# Nanobody designs against a YraN family protein

The target was a YraN family protein from *Gluconacetobacter sacchari*.

Target sequence: MAWLRQNGWTILEHRARTRWGEIDLVARRDDLLAFCEIKSRPSYGEAAECLTPCQMRRLANAAVALCAAHPDWLCGQMRFDVLLVVADGSVHHIADAFRPEM

Starting nanobody (both chains numbered sequentially): DVQLVESGGGLVQAGGSLGLSCAASGTIYRIPLAGWYRQAPGKQREMVATSQIGNTPNYADSAKGRFTISRDNAKNTVYLQMNSLKPEDTAVYYCNYLILTRRGGLYNYWGQGTQVTVSS

All structures and binding outcomes here were computational estimates, and none was measured.

## CDR3 at the target's helix and C-terminal loop

The first design put arginine in place of the binder's Leu98, which packed against target Val64, Cys67 and Met78. The predicted complex was far weaker, with no reliable pose. This greasy patch probably could not accommodate a buried charge, and the starting nanobody remained the reference, the best design so far.

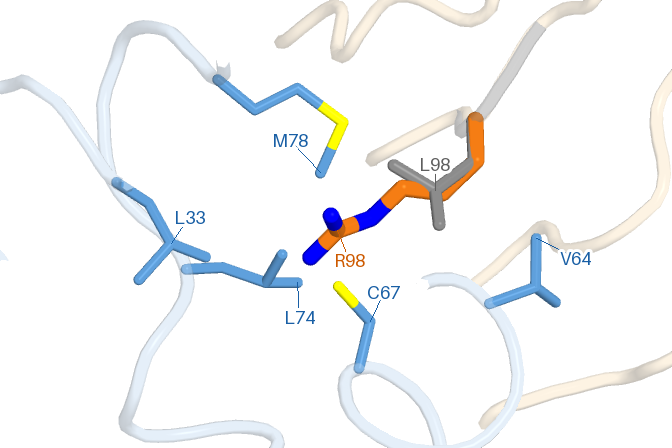
Arginine (orange) in place of Leu98 (gray), overlaid on the earlier pose near target Val64, Cys67 and Met78 (blue). These views use one predicted model apiece and draw its polar contacts as dashes; the text goes by what most predictions agree on, which may be fewer bonds.

Next came arginine in place of Gly105, which made a backbone hydrogen bond to target Pro100. The predicted effect was about neutral, and the reference stayed. In a shifted pose, the arginine formed a salt bridge with target Asp96 but lay close to target Arg99, so attraction and repulsion may have cancelled.

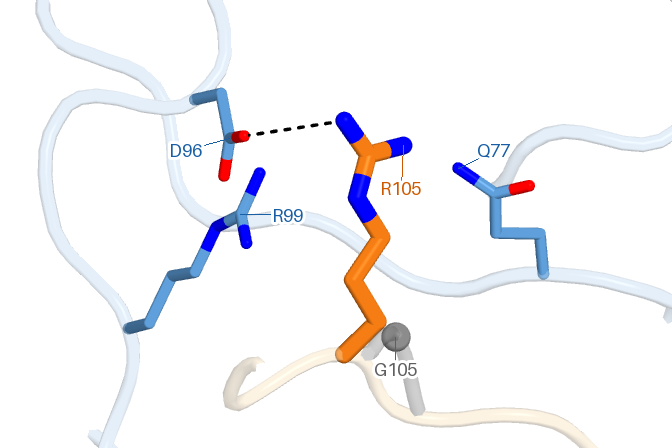
Arginine in place of Gly105, with target Asp96 and Arg99.

Another design combined glutamate in place of Gly105 with phenylalanine in place of Tyr107, which hydrogen-bonded to target Arg99. Its modelled grip was tighter, and it became the reference. Glu105 packed on target Phe98, while Phe107 showed no consistent contact in this comparison. An acid near target Arg99 may have helped, but neither mutation could be credited alone.

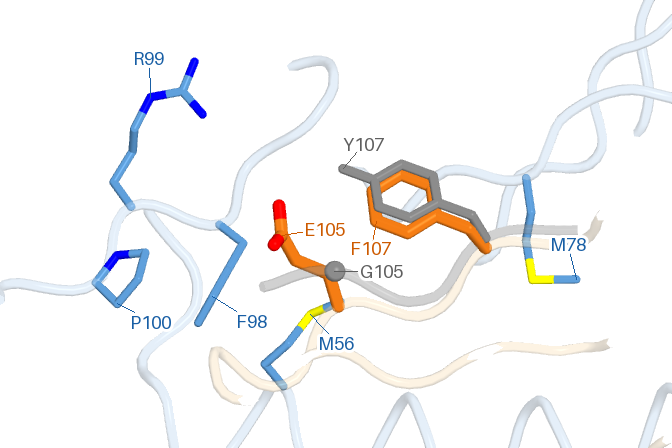
Glutamate in place of Gly105 and phenylalanine in place of Tyr107, with target Phe98, Arg99 and Pro100.

## CDR1 and CDR3 beside the helix

Proline in place of binder Leu33, which rested on target Cys67 and Ala68, was paired with phenylalanine in place of Leu100, which only grazed target Ala60. Put simply, the pair was predicted to stick far less tightly, and it was dropped. No dependable pose emerged. Proline may have distorted CDR1 or left the helix poorly covered.

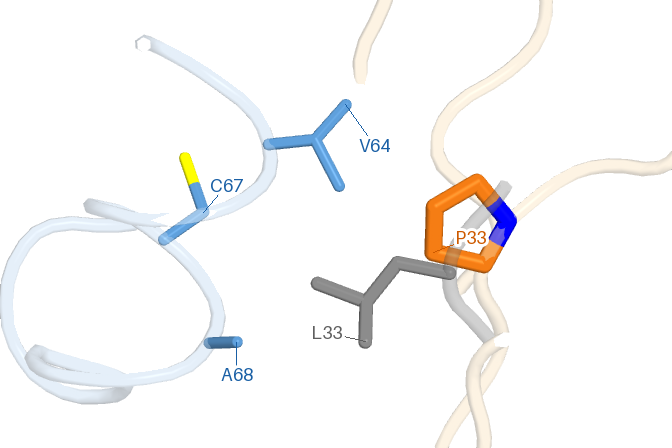
Proline in place of Leu33, overlaid near target Val64, Cys67 and Ala68.

With arginine alone in place of that same Leu33, binding was expected to be much poorer, and the reference held. Again the model could not place the binder convincingly. Both replacements suggested that target Cys67 and Ala68 suited leucine's size and nonpolar character.

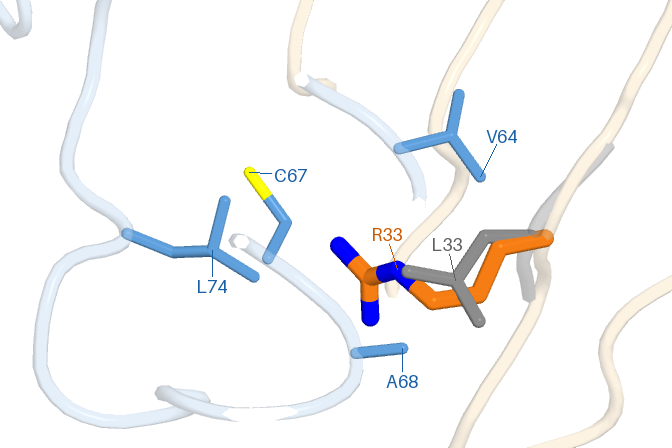
Arginine in place of Leu33, overlaid near target Cys67 and Ala68.

When phenylalanine in place of the lightly engaged Leu100 was introduced by itself, the computed complex was tighter, making this the new reference. The ring packed on target Met102, and the pose shifted so that binder Arg30 and Pro32 reached that residue too, while Glu105 left target Phe98. Aromatic packing against methionine plausibly drove the gain, and the result pointed to Pro33 as the earlier pair's problem.

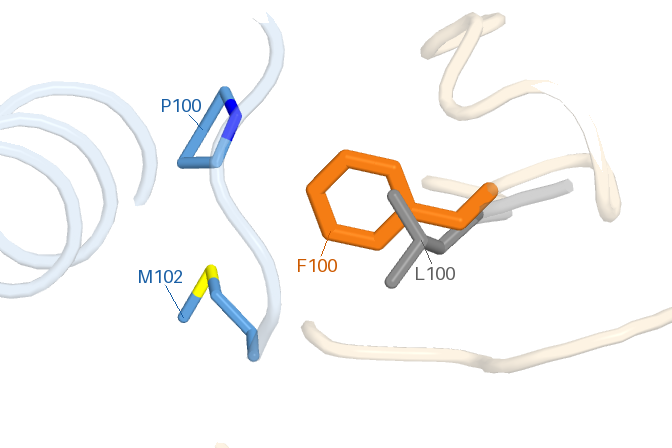
Phenylalanine in place of Leu100, with target Pro100 and Met102.

## The target's strand edge

Serine was tried in place of binder Asn108, which packed on target Leu74 and Met78, hydrogen-bonded to the backbone of Cys75, and paired backbone to backbone with Gly76. The predicted effect was roughly neutral, so asparagine stayed. Serine kept only the Gly76 bond, but a new hydrogen bond from binder Trp110 to the backbone of target Leu74 may have compensated.

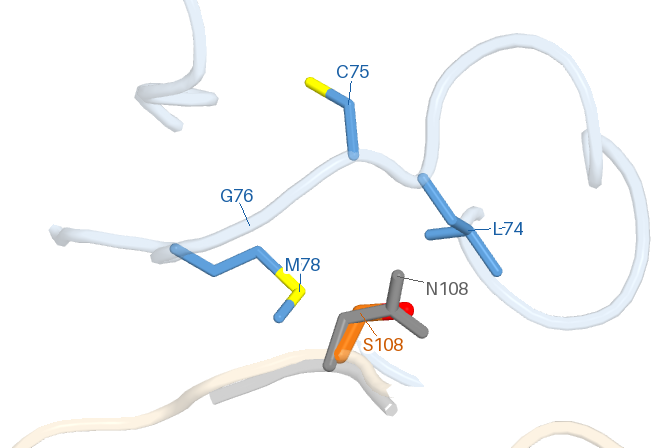
Serine in place of Asn108, with target Leu74, Cys75, Gly76 and Met78.

The following design had arginine in place of Phe107, which in this reference lay against target Gln77. Its predicted grip was far looser, and it was discarded. Arginine merely brushed target residues 76 to 78, and binder Asn108 lost its bond to target Cys75. The flexible, charged chain probably supported this edge less well than a ring.

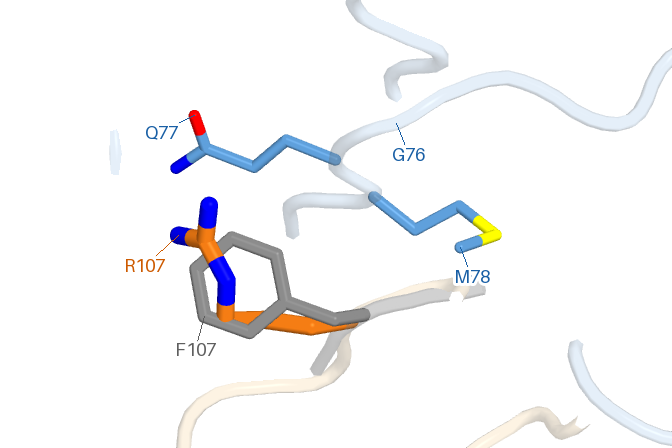
Arginine in place of Phe107, with target Gly76, Gln77 and Met78.

Leucine in place of Phe107 changed the same contact with target Gln77. It was predicted to make the binder stick much less tightly, so phenylalanine was retained. Leucine still packed on Gln77, and the only loss was between binder Pro32 and target Met102, which hardly explained so large a drop. The flat aromatic shape may have mattered more than hydrophobicity.

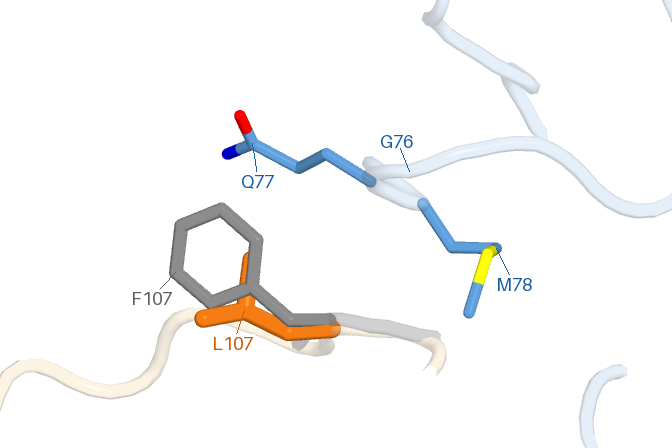
Leucine in place of Phe107, with target Gly76, Gln77 and Met78.

Threonine in place of Phe107 then came with isoleucine in place of Gln52, a CDR2 residue that packed on target Trp20 and Val64 and hydrogen-bonded to the backbone of Asn61. Expected binding was far poorer, with no credible pose, and neither mutation was kept. Isoleucine could not have made that side-chain hydrogen bond, but losing the ring at 107 might have been enough.

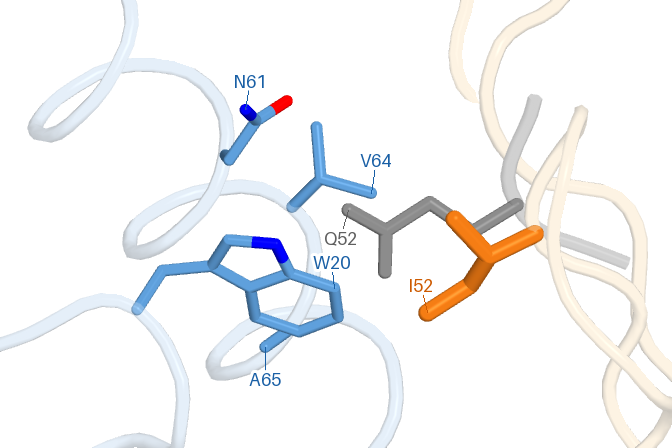
Isoleucine in place of Gln52, with target Trp20, Asn61 and Val64.

Valine in place of Phe107 was combined with arginine in place of Gly104, which scarcely reached target Arg99. The modelled complex was much weaker and had no trustworthy pose, leaving the reference unchanged. The missing ring was again a suspect, as was a positive charge beside target Arg99.

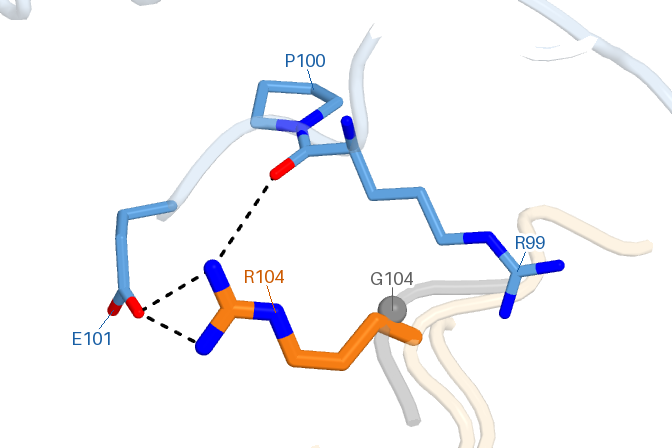
Arginine in place of Gly104, with target Arg99, Pro100 and Glu101.

One design carried histidine in place of Leu106, which packed on and backbone-paired with target Met78, and isoleucine in place of Asn108, the partner of target residues 74 to 76 and Met78. The predicted effect was unfavorable, and both were set aside. His106 kept the Met78 contacts and added target Pro100 and Met102. Ile108 lost Met78 and the hydrogen bond to Cys75, and CDR1 gave up contacts too. Those losses may have outweighed the additions.

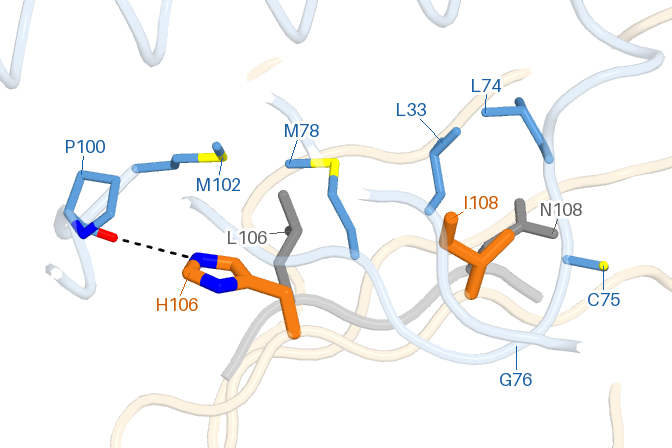
Histidine in place of Leu106 and isoleucine in place of Asn108, with target Leu74, Cys75, Met78, Pro100 and Met102.

## The tip and flanks of CDR3

Tryptophan in place of Phe100, which packed on target Met102, accompanied histidine in place of Gly104, at the fringe of target Arg99. The computed grip was looser, and the reference stood. Trp100 added target Pro100 and His104 packed on target Arg99 and Glu101, yet binder Pro32 lost Met102. Either larger residue might have crowded the loop.

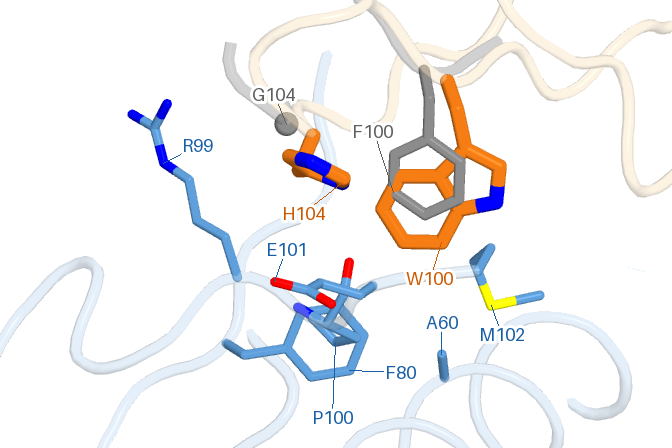
Tryptophan in place of Phe100 and histidine in place of Gly104, with target residues Arg99 to Met102.

Leucine in place of Asn108 revisited the contacts with target Leu74, Cys75, Gly76 and Met78. It was predicted to make the binder stick far less tightly, gave no reliable pose, and was dropped. Given the serine and isoleucine designs, this position seemed to prefer a compact polar residue beside the target's exposed backbone.

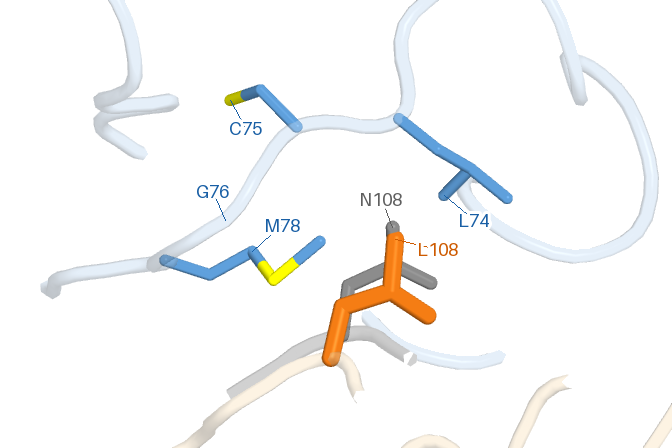
Leucine in place of Asn108, with target Leu74, Cys75, Gly76 and Met78.

With tyrosine in place of Phe100, the ring against target Met102, binding was expected to be better, and this design became the reference. Tyrosine kept that packing, while binder Arg30 lost its hydrogen bond to the Met102 backbone. The contacts did not explain the gain, though a hydroxyl may have suited a partly exposed site.

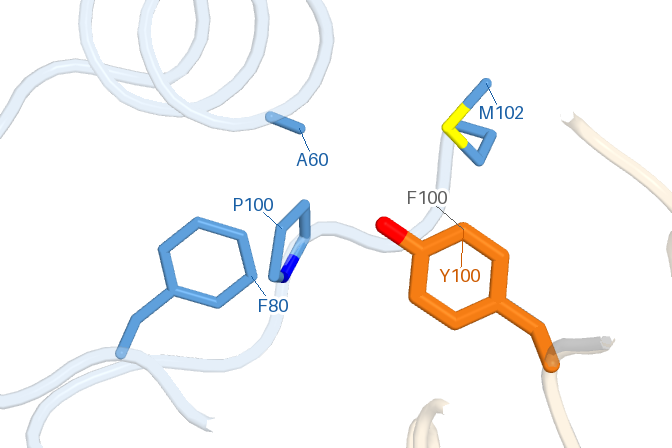
Tyrosine in place of Phe100, with target Pro100 and Met102.

Valine in place of Arg103 was paired with arginine in place of Gly104. Binder Arg103 had hydrogen-bonded through its backbone to target Arg99, despite their like charges, and Gly104 had only skimmed that residue. The predicted complex was weaker, so neither mutation was adopted. Val103 kept the bond and Arg104 packed on Arg99, perhaps just relocating the repulsion while sacrificing glycine's flexibility.

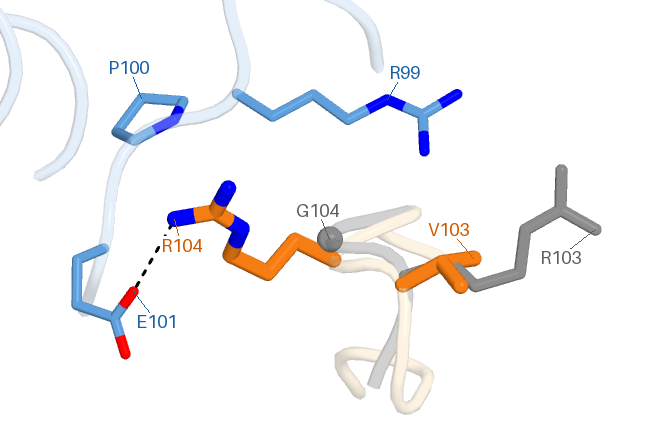
Valine in place of Arg103 and arginine in place of Gly104, with target Arg99, Pro100 and Glu101.

## What the target wanted

The best design carried Tyr100, Glu105 and Phe107. It was predicted to bind far better than the starting nanobody, with a confidently modelled interface.

Final sequence: DVQLVESGGGLVQAGGSLGLSCAASGTIYRIPLAGWYRQAPGKQREMVATSQIGNTPNYADSAKGRFTISRDNAKNTVYLQMNSLKPEDTAVYYCNYLIYTRRGELFNYWGQGTQVTVSS

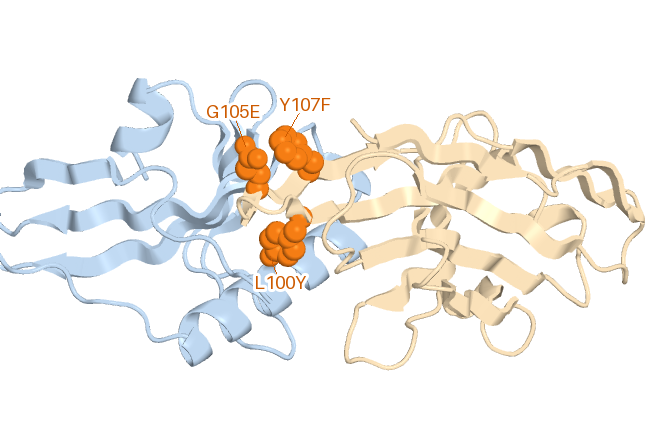
The final complex, with the target pale blue, the binder pale orange and the mutated side chains as orange spheres.

The predictions favored a nonpolar center, with binder Leu33 and Leu98 covering the target helix around Val64, Cys67 and Ala68, and Leu106 against target Met78. They favored aromatic rings at two binder positions: tyrosine, or next best phenylalanine, at 100 against target Met102, and phenylalanine at 107 against target Gln77. Binder residues 106 and 108 paired with the target's strand backbone, and 108 did best as asparagine or serine. Glu105 came with a gain but was never isolated and had no steady final contact.

The mutations to avoid, by these predictions, were arginine at binder positions 33 or 98, proline at 33, nonaromatic residues at 107 and bulky hydrophobic ones at 108. Keeping Gln52 and Gly104 looked prudent, although they were only ever changed alongside other residues.